The target is a bacterial protein from Pseudomonadota, annotated as an antibiotic biosynthesis monooxygenase; the sequence shown may be one domain of it. Its binding site is formed by helical segments and an adjoining loop, and the binder is a 90-residue miniprotein with three helices.

Target sequence: MSIRVTLNCQVKANQFAELRPFLEANLPNVRGFKGNRKVTVLFDDASGEMLLDEEWASVEHHQSYIAFISENGVLAQLQSFLACAPDIKYFKTLDI

Starting binder: DDEDEDEDEDEDGGSSWINRYFDNIDVKDDDDFARNIARLLTMRADFRALIRRYRRNGADRGRLRNAKRSRRAVKRQLRRFRRLRRALQQ

Computed backbone of the complex, before any changes:
């Protein structure tokens, strides 16, 4: 039983080059957090959109992670690269 | 072991959020220790790969220092969790 989490992010013009090393340094931490099962980063050069495609044991585990990085400043650092707040959605995987 | 990677002093407070997180999680049984040890081993491998890439690509000194600090924190926590797991099994 798991949940798919998507964060759709509009990256500020010309800021992906600085965002990339930030992600490289922080993704191991995401993968080490209780409940994280997978995180994949997708980027569309044409639109400047980034998709964080994640799998978590539950919504509550992901919300705990968000709370943790809100308190330690990592969320604010991520948001400094973005034109607007990430669009966060939760999906269940259907057996079809 | 990379002895030369520990020459920099950790003047930014000594603790990364890695230490803060792992020092404070609730670990109840051997399975929890095993899962967290597995997470720490994966993190260690990821930071070693990042450090190798930063050295190869000439990343700025600050990025390299931060990656090394993260790996040191992971190594500390790995030793700590293994010690605590052994104590639980006694």

The site runs along target Pro21, Glu24, Ala25, Pro28, Asn29, Arg31 and Gly32, continues into loop residues Phe33 and Lys34, and includes Phe68 and Asn72 on another helical stretch. Nothing here is measured in a lab: the structures are computed, and every effect is judged from a predicted interface. Each mutant is made from the best design so far, called the parent, and compared with it. Replacements are always in the binder.

What does p.Asp46Pro do to the starting design?

It is predicted to destabilize the complex severely. Binder Asp46, in helix 2, rests against target Pro28 and forms a salt bridge with target Arg31, whereas the mutant cannot be placed reliably. Proline removes the charge and lacks the backbone NH that a helix needs, so it may disturb both the pairing and the helix. The parent stays.

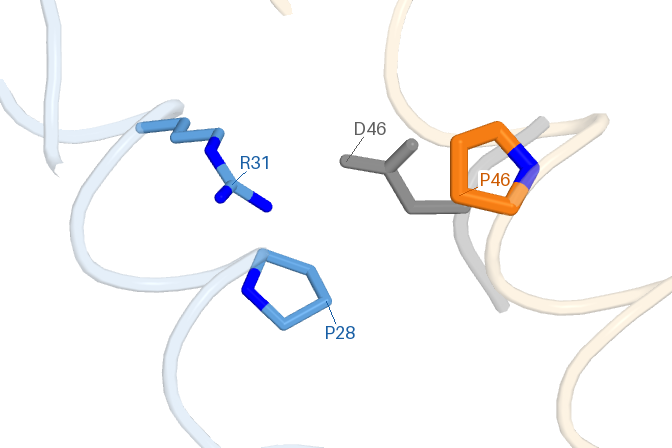
p.Asp46Pro is overlaid on the parent's pose near target Pro28 and Arg31, with the old side chain gray, the new one orange and target residues blue. Only one of the repeated predictions is pictured each time, with dashes for its possible hydrogen bonds; the text counts only contacts that most of the models share.

How does p.Trp17His + p.Tyr21Val fare?

This mutant is expected to be a much weaker binder and is dropped. In the parent's helix 1, Trp17 lies against target Asn29 and Phe68, while Tyr21 meets target Phe33 and Phe68 and hydrogen bonds to the backbone of target Lys34. No dependable arrangement emerges for the mutant. Shrinking both side chains plausibly leaves the target's aromatic patch poorly covered, though neither replacement can be blamed individually.

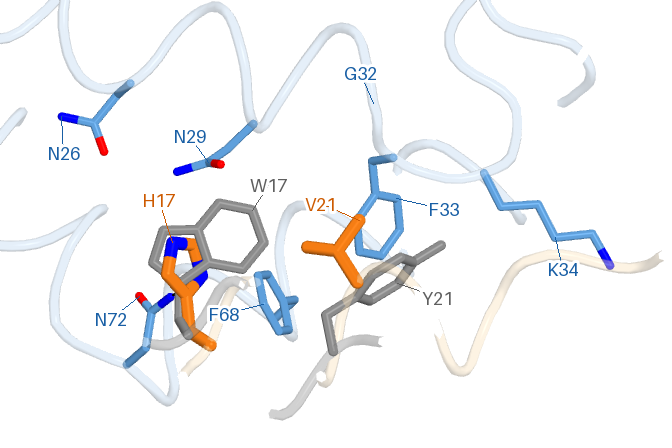
p.Trp17His + p.Tyr21Val is shown with target Asn29, Phe33, Lys34 and Phe68.

What follows from p.Ile18Gln + p.Phe47Ser?

The predicted effect is strongly negative, so the parent is kept. Binder Ile18 in helix 1 touches target Asn29, and binder Phe47 in helix 2 covers target Pro28. With both made polar, the binder's position becomes uncertain. A proline ring offers a nonpolar surface that suits phenylalanine better than serine, but the loss of Ile18 could matter too.

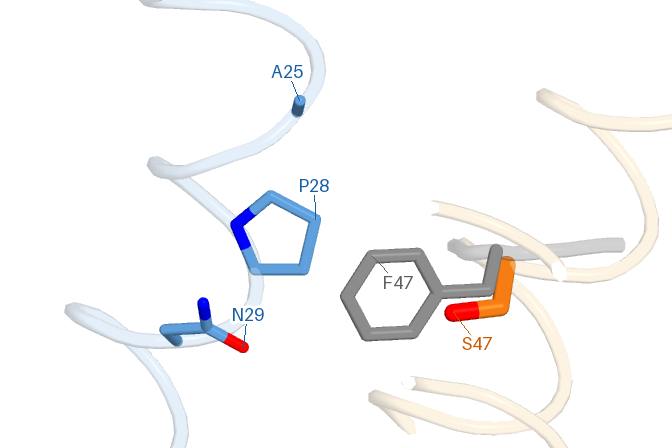
p.Phe47Ser is overlaid on the parent's pose beside target Ala25, Pro28 and Asn29.

What is the effect of p.Gly13Pro + p.Arg20Gln?

The pair is predicted to stabilize the complex, and this mutant becomes the parent. Binder Arg20 in helix 1 gives up a salt bridge with target Glu71, and Gln20 settles against target Phe68 instead. Position 13 makes no lasting contact as either residue, though proline might stiffen the start of the helix. The credit cannot be divided, but the salt bridge is evidently dispensable.

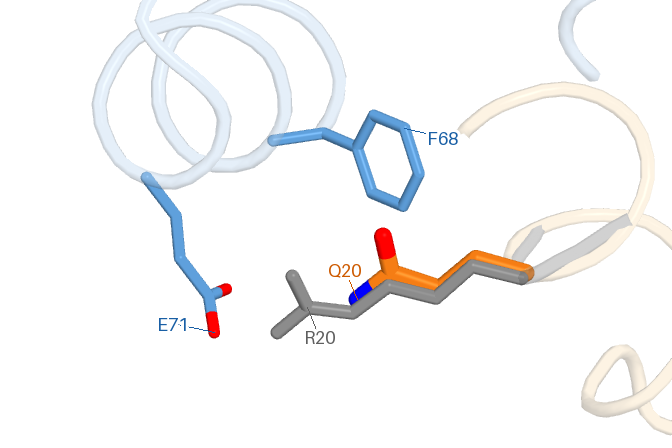
p.Arg20Gln is shown with target Phe68 and Glu71.

How does p.Phe33Ala compare with this parent?

Its predicted effect is positive, and it is carried forward. Binder position 33, in helix 2, has no persistent contact with the target before or after, so contacts do not explain the gain. Alanine favors helices, and removing a bulky ring could alter how the binder's own helices fit together.

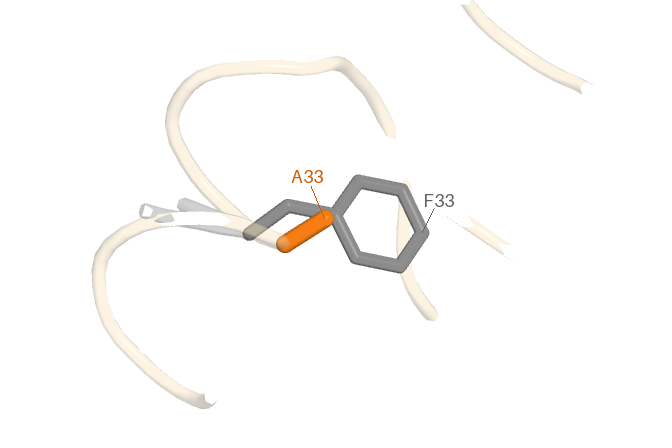
Binder replacement p.Phe33Ala is shown, with no target residue near enough to draw.

What happens with p.Trp17Thr + p.Tyr21Met + p.Arg63Leu?

The mutant is expected to be a stronger binder and takes over as parent. Binder Trp17 spans target Asn29, Phe33 and Phe68 beforehand, while Thr17 keeps only Phe68. Met21 loses the tyrosine's hydrogen bond to the target Lys34 backbone, but retains target Phe33 and Phe68 and adds Asn29 and Gly32. In helix 3, Leu63 touches target Pro21 as Arg63 does, now with a wholly nonpolar side chain. Binder Ile18 also loses its hold on target Asn29.

Flexible methionine may be filling room vacated by tryptophan, and leucine is a natural partner for a proline ring, but no replacement is tested separately.

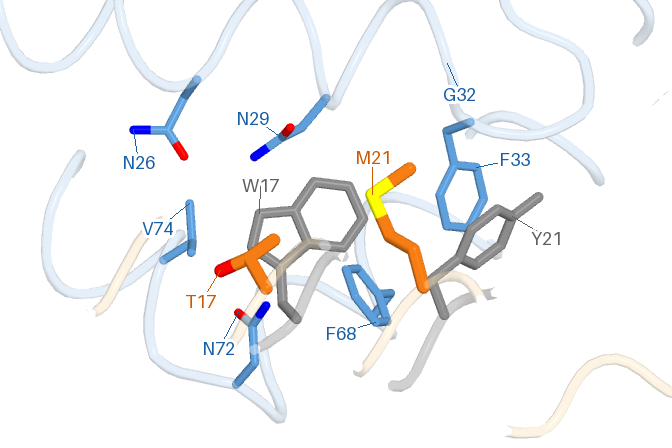
p.Trp17Thr + p.Tyr21Met is shown with target Asn29, Gly32, Phe33 and Phe68.

Where does p.Thr17Tyr + p.Met21Tyr + p.Asp46Gln lead?

It is predicted to destabilize the complex greatly and is set aside. The parent's Thr17 meets target Phe68, its Met21 lies across target Asn29, Gly32, Phe33 and Phe68, and its Asp46 touches target Pro28. The mutant yields no trustworthy placement. Earlier parents accommodate Tyr21 beside Trp17, so aromatic bulk alone is a poor explanation; this particular pairing or the change at 46 may be responsible.

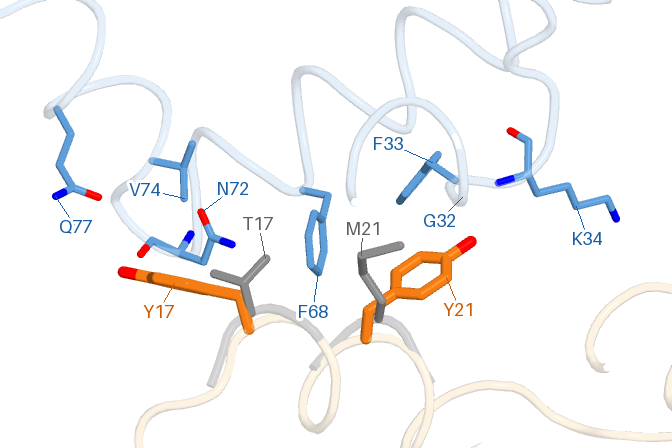
p.Thr17Tyr + p.Met21Tyr is overlaid on the parent's pose near target Gly32, Phe33, Lys34 and Phe68.

What about p.Asp46Asn on its own?

The predicted effect is sharply negative, and the parent stands. Asparagine is nearly the size of the aspartate that rests on target Pro28, yet the mutant finds no convincing position. The negative charge probably matters: all the replacements tried here remove it, and both target Arg31 and the binder's arginine-rich helices could favor it. This parent shows no steady salt bridge from Asp46 to the target, however, so contacts do not settle the reason.

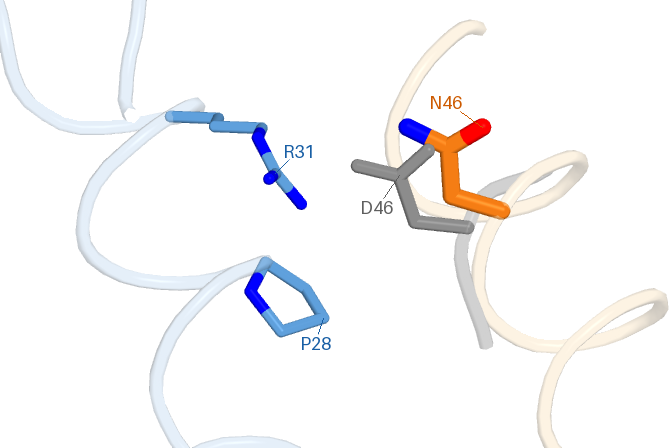
p.Asp46Asn is overlaid on the parent's pose beside target Pro28 and Arg31.

What does p.Gly14Ala bring?

The predicted effect is neutral, and the replacement is not adopted here. Binder position 14, early in helix 1, only grazes target Asn29 with or without the methyl group. Elsewhere, the salt bridge between binder Arg53 and target Glu24 disappears with no evident net cost.

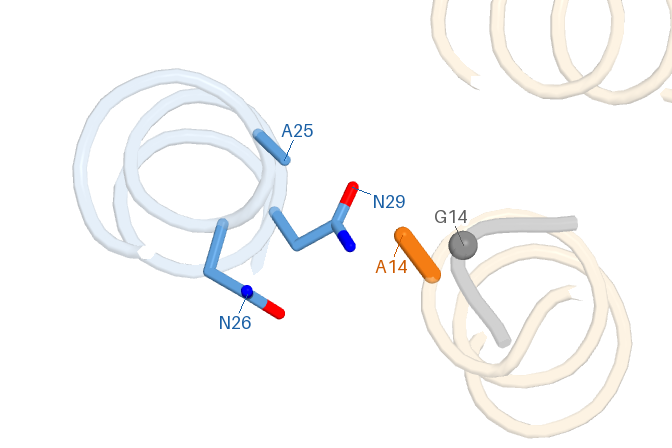
p.Gly14Ala is shown with target Ala25, Asn26 and Asn29.

How does p.Thr17Asn + p.Val74Ala turn out?

This mutant is expected to be a weaker binder, so the parent remains. Asn17 hydrogen bonds to target Asn72 but gives up the contact that Thr17 makes with target Phe68. An exposed hydrogen bond competes with water and may not repay the lost packing. Binder position 74, in helix 3, stays clear of the target either way, though shrinking it could affect the binder's fold.

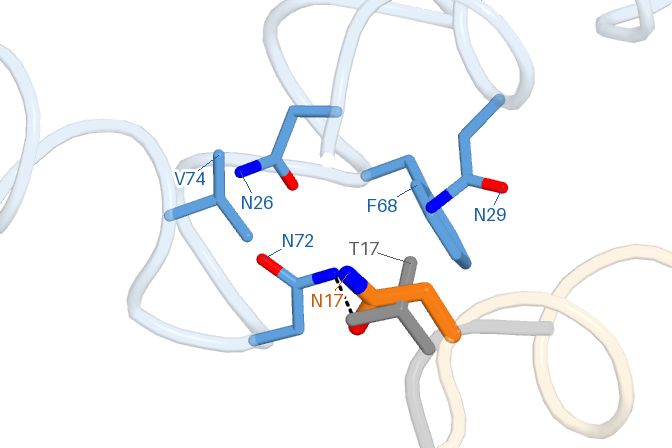
p.Thr17Asn is shown with target Asn29, Phe68 and Asn72.

What is the result of p.Ile51Val?

The complex is predicted to be about as stable as before, and the parent is retained. Binder position 51 in helix 2 does not consistently touch the target as either residue. Valine keeps the branched, nonpolar character, which probably suffices here.

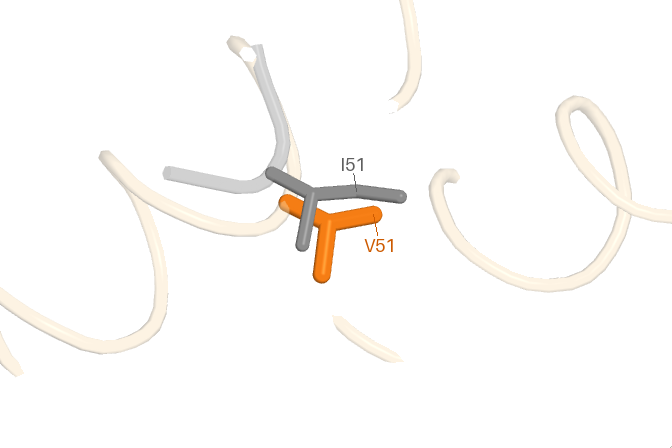
p.Ile51Val is shown, with no target residue within drawing range.

What comes of p.Thr17Tyr + p.Leu50Ile?

The predicted effect is heavily negative, and the mutant is discarded. Tyr17 keeps the threonine's contact with target Phe68, adds target Asn29 and Val74, and hydrogen bonds to target Asn26. In helix 2, Leu50 lies against target Glu24, whereas Ile50 meets target Pro28. The added contacts do not explain the loss. The ring might shift helix 1, or isoleucine, branched close to the backbone, might seat helix 2 less well.

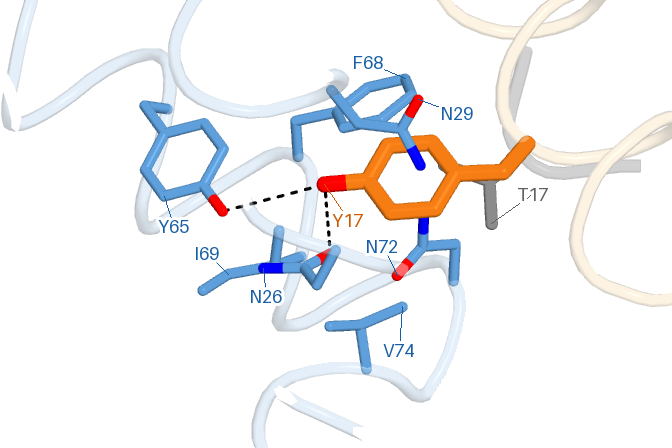
p.Thr17Tyr is shown with target Asn26, Asn29, Phe68 and Val74.

How is the complex affected by p.Met21Phe + p.Arg39Asp + p.Phe47Val?

These replacements are predicted to destabilize it profoundly, and none is kept. In the parent, Met21 fits beside target Phe33 and Phe68, Arg39 in helix 2 lies along target Gly32 and Lys34, and Phe47 covers target Pro28. The mutant's placement is unresolved. A rigid ring at 21, a short acid at 39 or reduced coverage at 47 could each contribute.

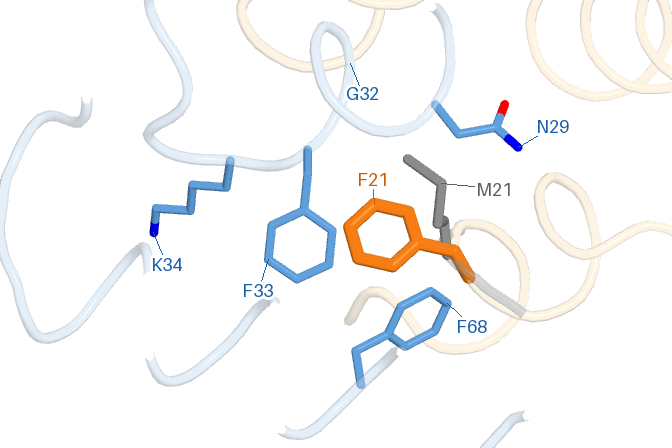
p.Met21Phe is overlaid on the parent's pose among target Asn29, Gly32, Phe33 and Phe68.

What should be expected of p.Ile18Val + p.Met43His?

A far weaker binder is expected, leaving the parent in place. Binder Ile18 only brushes target Asn29, while Met43 in helix 2 stretches over target Pro28, Asn29 and Gly32. The mutant has no well-defined position. Histidine is the likelier culprit, since a polar ring cannot follow that surface as methionine does, but Ile18 may also support the binder's fold.

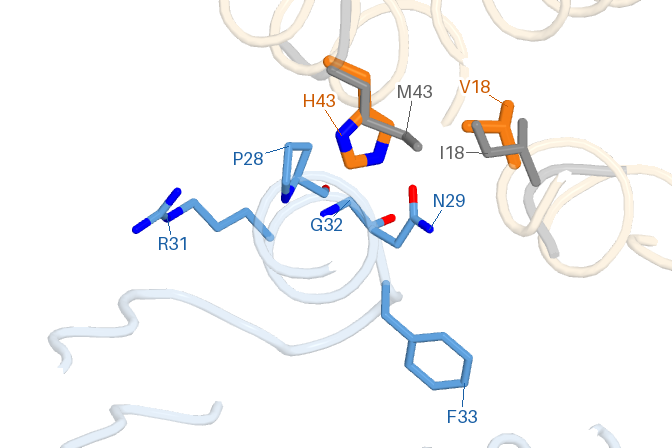
p.Ile18Val + p.Met43His is overlaid on the parent's pose near target Pro28, Asn29 and Gly32.

What does p.Met21Asp + p.Leu50Val do?

Its predicted effect is very negative, and the parent is again kept. Neither Met21's fit against target Phe33 and Phe68 nor Leu50's contact with target Glu24 has a reliable counterpart in the mutant. Putting a charge against aromatic rings is probably costly, and valine shortens the reach at 50, though the effects cannot be separated.

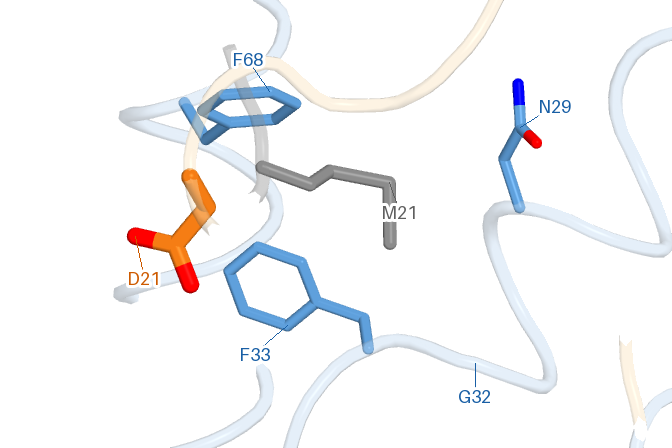
p.Met21Asp is overlaid on the parent's pose among target Asn29, Gly32, Phe33 and Phe68.

How does p.Gly14Ala + p.Asn36Val perform?

It is predicted to stabilize the complex and is adopted. Ala14 lacks even the glycine's faint contact with target Asn29, and binder position 36 in helix 2 makes no regular target contact as either residue. Nearby, binder Arg39 gains a hydrogen bond to the backbone of target Gly32. Since p.Gly14Ala alone is neutral in the same parent, the gain points to Val36 or the combination, perhaps through better positioning of Arg39.

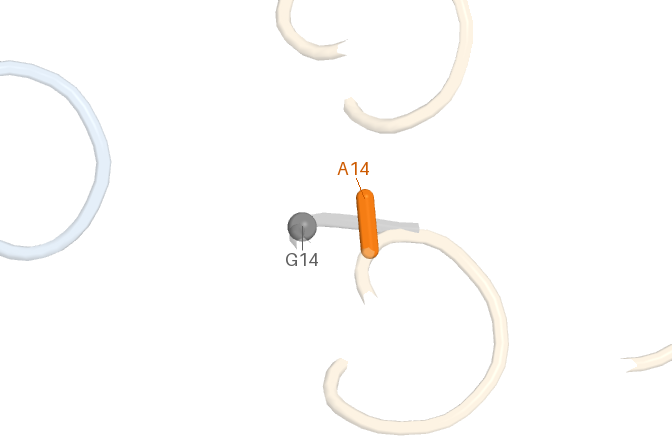
p.Gly14Ala is shown, with no target residue close enough to appear.

This mutant is the best design overall, with a confidently modelled interface, and is expected to be a much stronger binder than the start. It carries p.Gly13Pro + p.Gly14Ala + p.Trp17Thr + p.Arg20Gln + p.Tyr21Met + p.Phe33Ala + p.Asn36Val + p.Arg63Leu.

Final binder: DDEDEDEDEDEDPASSTINQMFDNIDVKDDDDAARVIARLLTMRADFRALIRRYRRNGADRGLLRNAKRSRRAVKRQLRRFRRLRRALQQ

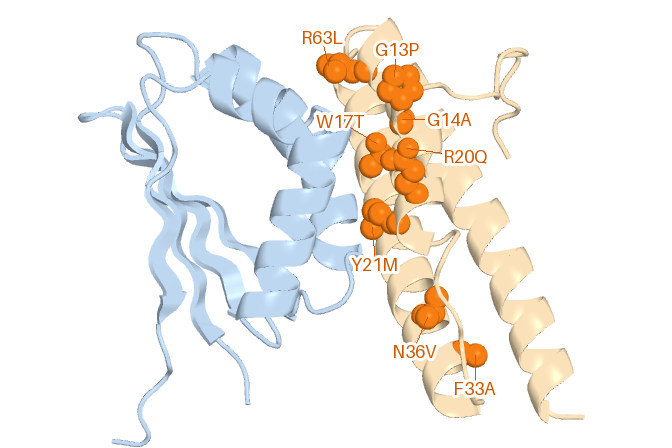
The final complex shows the target in pale blue, the binder in pale orange and side chains that differ from the start as orange spheres.

Against this target, the predictions favor close, largely nonpolar packing from two binder helices. In helix 1, compact Thr17 and neutral Gln20 meet target Phe68, while flexible Met21 covers target Asn29, Gly32, Phe33 and Phe68. In helix 2, Met43, Asp46 and aromatic Phe47 surround target Pro28, Arg39 reaches the target Gly32 backbone and Lys34, and Leu50 and Tyr54 engage target Glu24 by packing and hydrogen bonding, respectively. Nonpolar Leu63 in helix 3 adds a contact with target Pro21. Positions away from the interface, such as 33 and 36, also merit attention.

The clearest thing to avoid is replacing Asp46, even with asparagine. On evidence from combined replacements only, the predictions also disfavor tyrosine or asparagine at 17, aspartate at 21 or 39, histidine at 43, smaller residues at 47, and isoleucine or valine at 50. They favor preserving the fit around target Pro28, Phe33 and Phe68 over collecting extra hydrogen bonds or peripheral salt bridges.